How does a small helical protein hold on to a surface where exposed hydrophobic side chains, backbone groups and charges lie side by side? It has to cover the greasy parts without leaving the polar ones stranded from water. That is the problem posed by this site on an IrrE N-terminal-like domain-containing protein from Candidatus Falkowbacteria.

The target sequence, which may be one domain of the protein: MDYSAFKVPYLAENQIKQQADLIRNKYWDKTIPVDIEKIIEINLGLSVIPLPGLHKNFGFDAFISSDWSYVYVDNDRYFDDTHYKRVRFSLAHELGHLILHQNIYQSLQINSVEDYYRFYDSVPKDQYSYLETQANKFAGYFLVPRNILQVEFAKLKMIKSNMLIKAGLKDVDDHVLIDYMVDDLAEIFNISSHAMQICVDNLDK

The starting design, a 72-residue minibinder: MTKKRRIWKELYEEFSFIDEDNLMSVFLGMAPLNEEDLEKILNEWKSLKGEVDKLSNFERYIKVLEIISMFL

The two are predicted to dock like this:
């Protein structure tokens, strides 16, 4: 299949957030962390399938089949608790394709690892980047509800500020304070510190 | 860890004697199976350990394929 004319429609970041909030609120209570694997398996009826060698041999962390039956994940990461936070994010990313990109994926006919590799290898790089960026934004908003992040951020900011004042470090810049807070927030939402940094940076916008 | 994720982990551990390319194909072949059938495959394989430990890795791999085929 020739992917040279492949185009990803524009989605405003707020549109992506609204879709993530809609799906999360439909299938999940307001508790944190969000159980993405339960939502995929129980509520949406997809199967999460570990594949030995997916990352090692193809460089992929995960992909979703275009018939919406399976989310394939790298076997070694899926079973390694130290990597499971990244797997959770990868699952939410693939859900983003289901929610945001149904019309695009129907034309892709991705039914195997080889089908996904051919798509990845032949699609225009800028269009693949837009596709993946939209799915990454979806994953962040899905796993880290903005209203809950705002509450937890305000709580931690107050706590950390008071500790710094007691230590004689008045007037600490907010950016320094934010750096101290990211790891704590990442643990609350059960995502990586890198993914949490992106979510926190978006609060300024 | 969910029950299904634990079953997949045990299947990986039990079938790790299979080379990685063939093991990927085995896991792809099990994708249509539900949690109950996956657990039955695991339990059937475990029940045969006295017999399969005597086999070559190729013969064990063929036995894995035979067990899985009963559920497809």
């Amino acid at each position: 299949m020739d992917y040279s004319a492949f185009k990803v429609p524009y989605l405003a970041e707020n549109q992506i957030k609204q879709q993530a909030d809609l799906i999360r609120n439909k299938y999940w209570d307001k508790t944190i962390p969000v159980d993405i694997e339960k939502i995929i398996e129980i509520n949406l009826g997809l199967s999460v399938i570990p594949l030995p060698g997916l990352h090692k041999n193809f460089g992929f962390d995960a992909f979703i089949s275009s018939d919406w039956s399976y989310v394939y994940v790298d076997n070694d990461r899926y079973f390694d608790d130290t990597h499971y936070k990244r797997v959770r994010f990868s699952l939410a990313h693939e859900l983003g394709h289901l929610i945001l990109h149904q019309n695009i994926y129907q034309s892709l006919q991705i039914n195997s690892v080889e089908d996904y590799y051919r798509f990845y290898d032949s699609v225009p790089k800028d269009q693949y980047s837009y596709l993946e960026t939209q799915a990454n934004k979806f994953a962040g908003y899905f796993l880290v509800p903005r209203n809950i992040l705002q509450v937890e951020f305000a709580k931690l900011k107050m706590i950390k500020s008071n500790m710094l004042i007691k230590a004689g470090l008045k007037d600490v810049d907010d950016h320094v304070l934010i750096d101290y807070m990211v790891d704590d927030l990442a643990e609350i939402f059960n995502i990586s510190s890198h993914a949490m940094q992106i979510c926190v940076d978006n609060l300024d916008k | 860890m969910t029950k299904k994720r634990r079953i997949w982990k045990e299947l990986y551990e039990e079938f790790s004697f299979i080379d990685e390319d063939n093991l990927m194909s085995v896991f792809l072949g099990m994708a249509p199976l539900n949690e109950e059938d996956l657990e039955k495959i695991l339990n059937e394989w475990k029940s045969l350990k006295g017999e399969v430990d005597k086999l070559s890795n190729f013969e064990r791999y063929i036995k894995v394929l035979e067990i899985i085929s009963m559920f497809l």

The binder meets the target with its first two helices. Each mutant is made from the running best, initially the starting design, and compared with it. All structures and outcomes here are computed rather than measured, so real binding may differ.

What does M1R/P32L do, with substitutions at the binder's N-terminus and in the loop after helix 2?

Prediction: The mutant ranks worse. Where methionine only grazes target D81, R1 forms salt bridges with target E37 and D81 and rests against Y84. L32, like proline, hardly reaches target Y70. Meanwhile, binder K4, R5 and F27 lose their contacts with target E41, Y84 and P50, respectively. These losses may outweigh the new bridges, though neither substitution can be blamed alone.

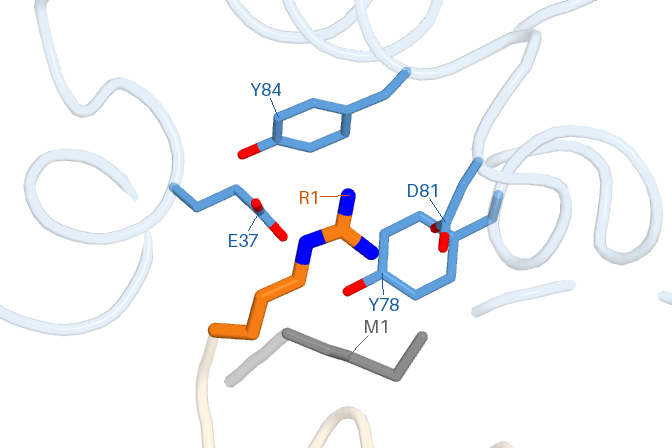
M1R with target E37, Y78, D81 and Y84, showing the old side chain in gray, the new one in orange and target residues in blue. Dashes in these pictures mark polar contacts in a single prediction; only those that persist from model to model count as bonds in the text.

What about P32V alone, in that same loop?

Prediction: The ranking is essentially unchanged. Valine brushes target Y70 as lightly as proline does, so it buries little new target surface. Binder R5 loses its salt bridge to target D81 at no evident cost. Proline stays.

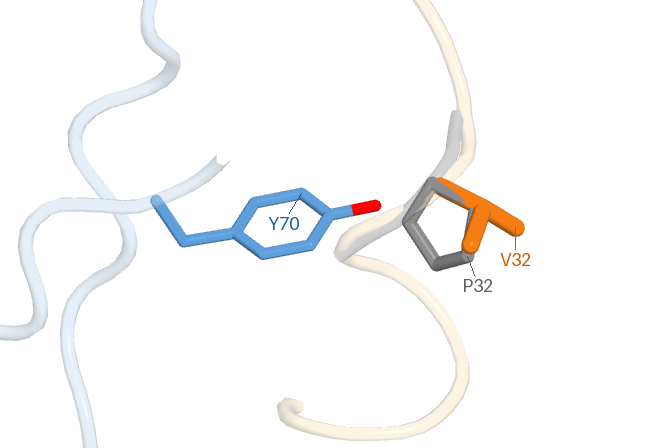
P32V beside target Y70.

Does N57D, in the binder's helix 4, make a difference?

Prediction: It is predicted to be tolerated, without a gain, and is not kept. Neither side chain has a lasting contact with the target, which probably explains why the added charge matters so little.

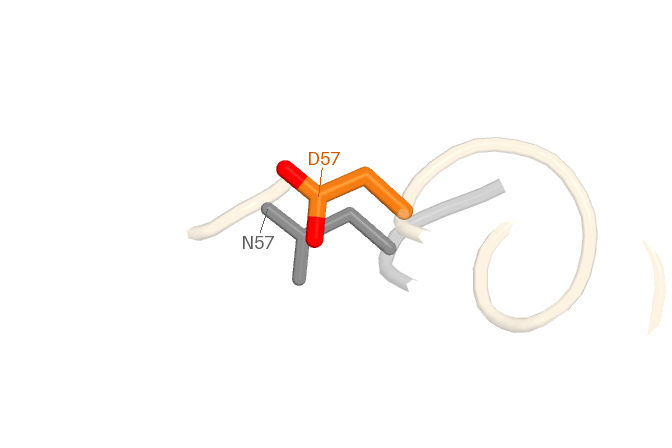
N57D on the binder, with no target residue near enough to draw.

How does K4R, an exchange of positive side chains in helix 1, fare?

Prediction: Predicted affinity holds steady. Arginine makes the same salt bridge with target E41 that lysine does. Elsewhere, binder R5 parts from target D81, and binder W8 from target F79. The starting design remains the running best.

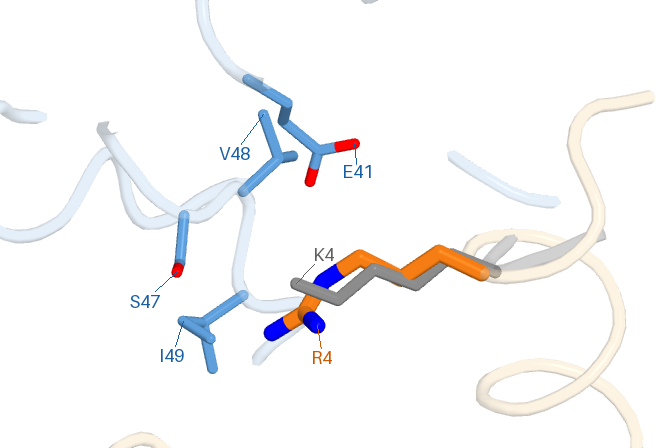
K4R with target E41, S47, V48 and I49.

And the reverse exchange next door, R5K?

Prediction: This mutant ranks better and becomes the running best. Arginine lies against target Y78 and Y84, hydrogen bonds to the Y78 backbone and pairs with D81. Lysine instead pairs with target E37 and lies along Y78 and F79. Its slimmer chain may fit these aromatic rings better while still bringing a charge to an acid. Binder M24 also trades target L51 for V113, and binder W8 leaves target F79.

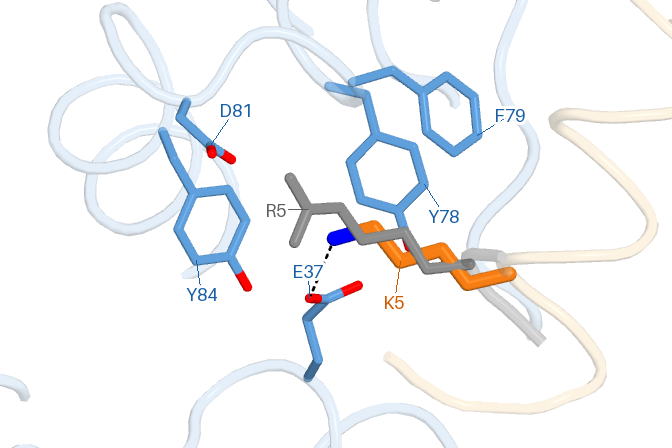
R5K among target E37, Y78, F79, D81 and Y84.

What happens with E20Y/M24A in helix 2?

Prediction: Predicted affinity falls sharply. Binder E20 sits against target P52 and G53, with a salt bridge to K56 and a hydrogen bond to N57; the uncharged tyrosine merely leans on K56. Binder M24 reaches target G53, F58 and V113, whereas the short alanine only skims L51 and P52. Polar pairing and hydrophobic coverage disappear together, and either loss could contribute.

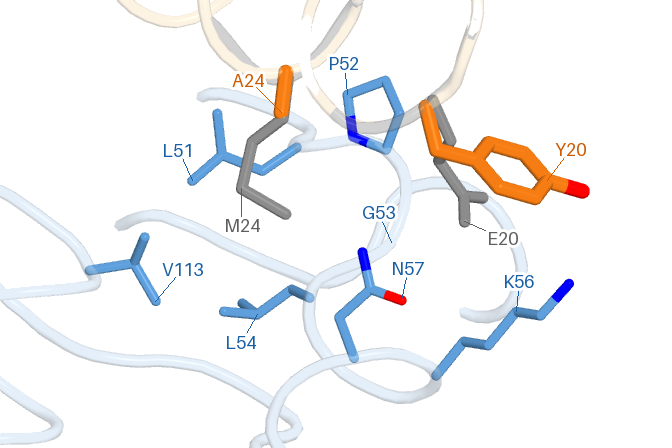
E20Y/M24A with target residues including P52, G53, K56, N57 and V113.

Where does W8R/Y12W, which changes two aromatic residues in helix 1, leave the design?

Prediction: It is expected to be a much weaker binder. W8 covers target I49 and P50; arginine keeps P50 and hydrogen bonds to the V48 backbone, but gives up I49. At binder position 12, tryptophan keeps target N75 and exchanges P52 for F79. Binder K4 also loses its links to target E41 and S47. Uncovering the hydrophobic strand is a plausible cause, although the two substitutions cannot be separated.

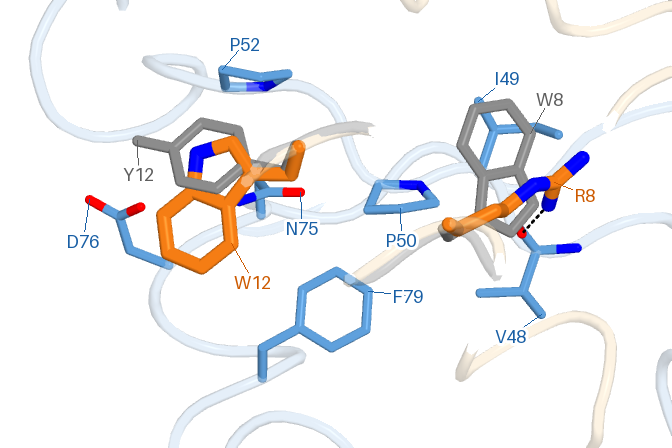
W8R/Y12W with target residues including V48, I49, P50, P52, N75 and F79.

What is the effect of K9W, also in helix 1?

Prediction: The mutant ranks about level with the running best, and lysine stays. Both side chains rest on target F79, suggesting that lysine's hydrocarbon stem already supplies what this contact needs. The hydrogen bond to target N57 passes from binder E20 to D21.

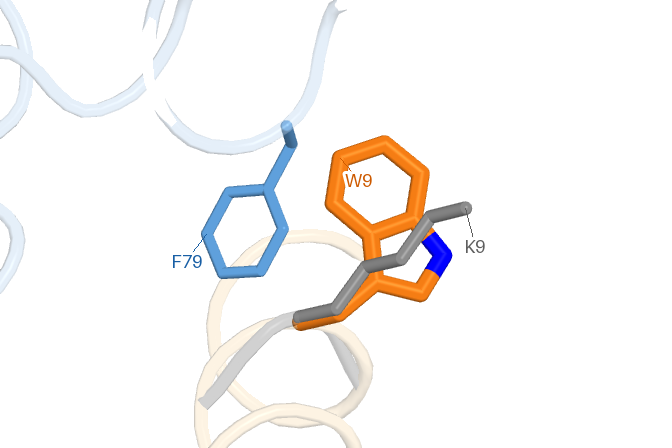
K9W next to target F79.

How does the interface respond to A31L in helix 2?

Prediction: The substitution is predicted to be very damaging. Alanine nestles against target I49 and Y70. Leucine keeps both, adds Y72 and makes a backbone hydrogen bond to Y70. Along the helix, however, binder E20, M24 and L28 lose contacts with target N57, V113 and Y72, respectively. The larger side chain may shift the whole helix, so that a local gain spoils the wider fit.

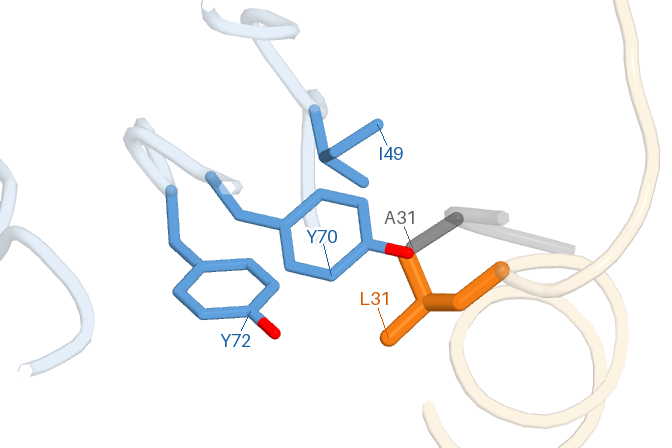
A31L with target I49, Y70 and Y72.

What does M24T do in the middle of helix 2?

Prediction: Predicted affinity falls. Threonine gains a hydrogen bond to the backbone of target P52 but abandons methionine's contacts with G53, F58 and V113. This single substitution suggests that a long nonpolar side chain is worth more here than the added polar bond.

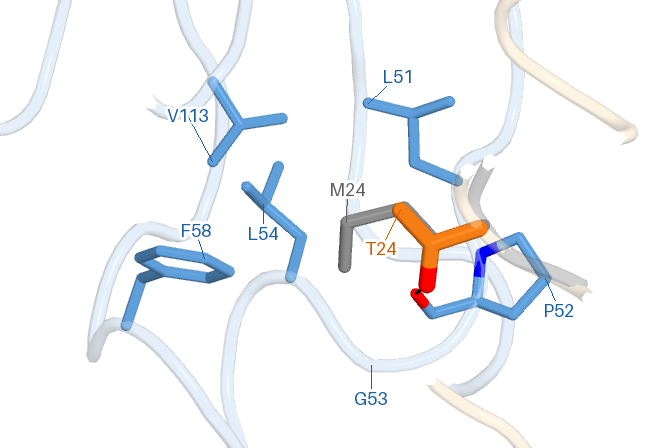
M24T with target residues including P52, G53, F58 and V113.

And D21G/M24K, on the same helix?

Prediction: This pair ranks far worse. Lysine still reaches target F58 and V113 and even adds a salt bridge to E114, while glycine loses aspartate's faint contact with target N57. Binder E20 also ends up near the like charge of target D76. Placing a charge against hydrophobic residues may be costly, and glycine tends to destabilize helices, but their shares of the damage are unknown.

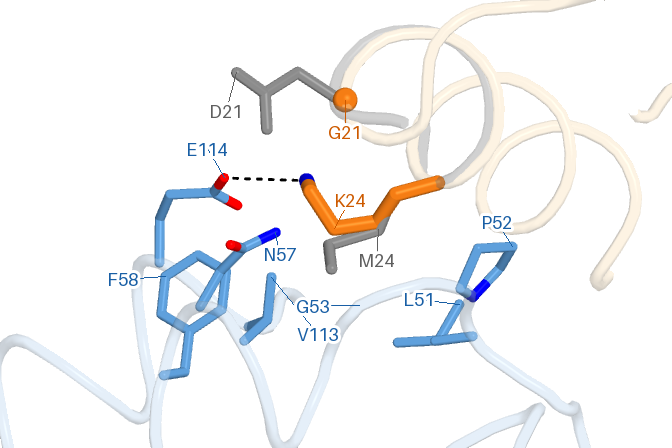
D21G/M24K with target residues including N57, F58, V113 and E114.

What follows from Y12E, which puts an acid in helix 1?

Prediction: A weaker binder is expected. The tyrosine ring lies against target P52 and N75, whereas glutamate scarcely reaches N75. Losing that broad ring surface is the likely cost. Elsewhere, binder E20 approaches target D76, and binder D21 gains a hydrogen bond to target N57.

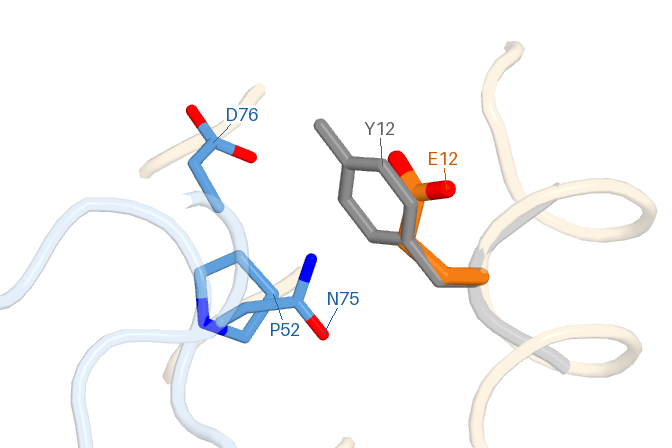
Y12E with target P52, N75 and D76.

Does shortening an acid in helix 2, with E20D, matter?

Prediction: The change is predicted to be tolerated but brings no advantage, so glutamate stays. Aspartate remains against target P52 and G53 while losing the K56 salt bridge and the N57 hydrogen bond. Binder D21 picks up target N57, and binder M24 gains target L51 and L54. Either these gains compensate, or the lost polar bonds contribute little.

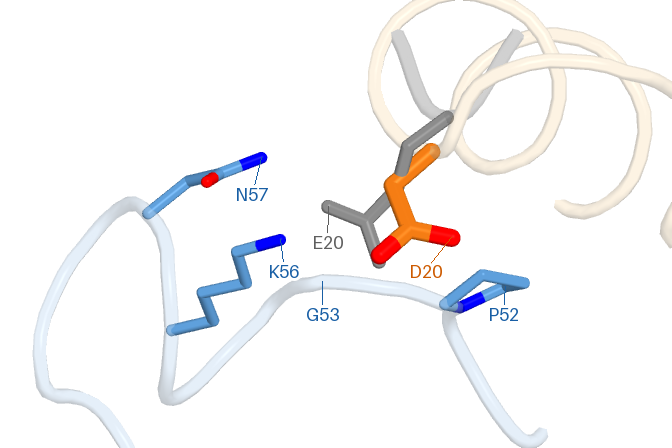
E20D with target P52, G53, K56 and N57.

What about L28E, farther along helix 2?

Prediction: Predicted affinity rises, and L28E joins R5K in the running best. Leucine touches target Y72 and S112. Glutamate leaves Y72, keeps S112 and hydrogen bonds to the backbone of V113. A backbone NH is a natural partner for a carboxylate, which may explain the gain. It comes even though binder K4 loses its bridge to target E41 and binder E20 moves near target D76.

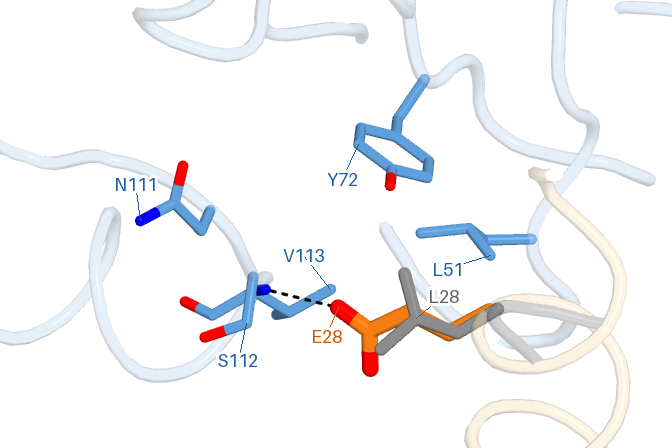
L28E with target L51, Y72, N111, S112 and V113.

How does an aromatic ring at that position, E28F, compare?

Prediction: The two rank about the same, and glutamate is retained. Phenylalanine gives up the backbone hydrogen bond but spreads over target Y72, N111 and S112. Binder K4 regains target E41, and binder M24 exchanges target V113 for L54. Broader packing appears able to stand in for the polar bond.

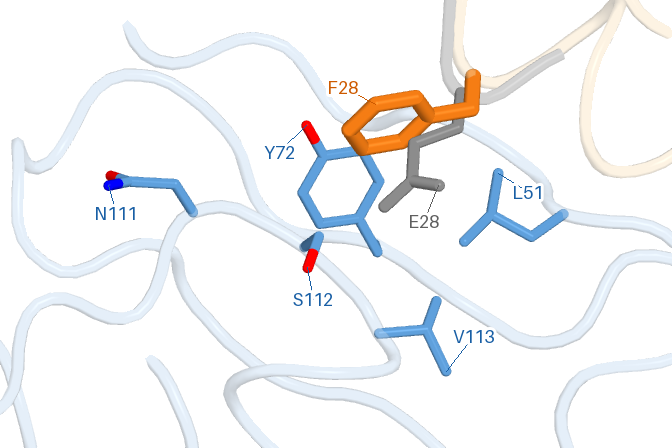
E28F with target L51, Y72, N111, S112 and V113.

What does K5V/E28R do, with a substitution in each interface helix?

Prediction: The mutant is expected to bind much more weakly. Valine keeps lysine's contacts with target Y78 and F79 but cannot pair with E37. Arginine touches target Y72 and S112 and hydrogen bonds to the backbone of N111 instead of V113. Binder K4 recovers target E41, while binder D21 loses target N57. The missing E37 bridge, the charge reversal at position 28, or both could be responsible.

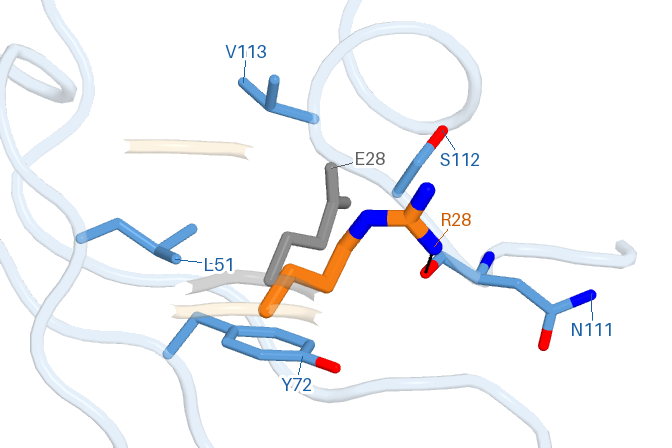
E28R with target L51, Y72, N111, S112 and V113.

How does D21M/M70K, in the binder's helices 2 and 4, turn out?

Prediction: The pair is predicted to be advantageous and is carried forward. Aspartate's hydrogen bond to target N57 gives way to methionine lying across N57 and F58, extending the nonpolar coverage beside binder M24. Binder position 70 makes no sustained target contact with either side chain. D21M thus offers the more visible explanation, but an effect of M70K on the binder's own fold cannot be excluded.

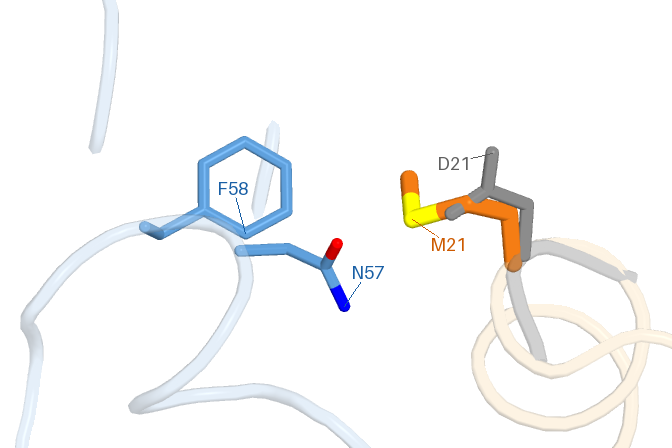
D21M with target N57 and F58.

The best design overall carries R5K/D21M/L28E/M70K. It ranks far better than the starting design, and its interface is predicted with confidence.

Its sequence: MTKKKRIWKELYEEFSFIDEMNLMSVFEGMAPLNEEDLEKILNEWKSLKGEVDKLSNFERYIKVLEIISKFL

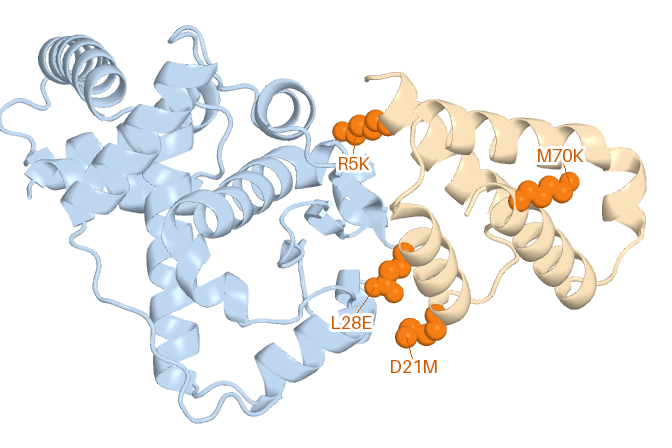
The final complex, with the target in pale blue, the binder in pale orange and side chains that differ from the start as orange spheres.

So what does this target want from a binder? The predictions favor hydrophobic cover along the target stretch from I49 to F58, supplied by binder W8, Y12, M21, L23, M24, F27 and A31. Single substitutions support an aromatic ring at 12, a long nonpolar chain at 24 and a small residue at 31. The evidence for W8 and M21 comes only from paired changes, and L23 and F27 are untested.

Around that core, the predictions favor lysine at binder position 5, reaching target E37 across Y78 and F79, and either glutamate or phenylalanine at binder position 28, beside target S112. Binder position 20 accepts either acid, position 4 lysine or arginine, and position 9 lysine or tryptophan. They argue against added bulk at 31, a short or charged residue at 24, an acid at 12, and new polar bonds bought by giving up the core's hydrophobic fit.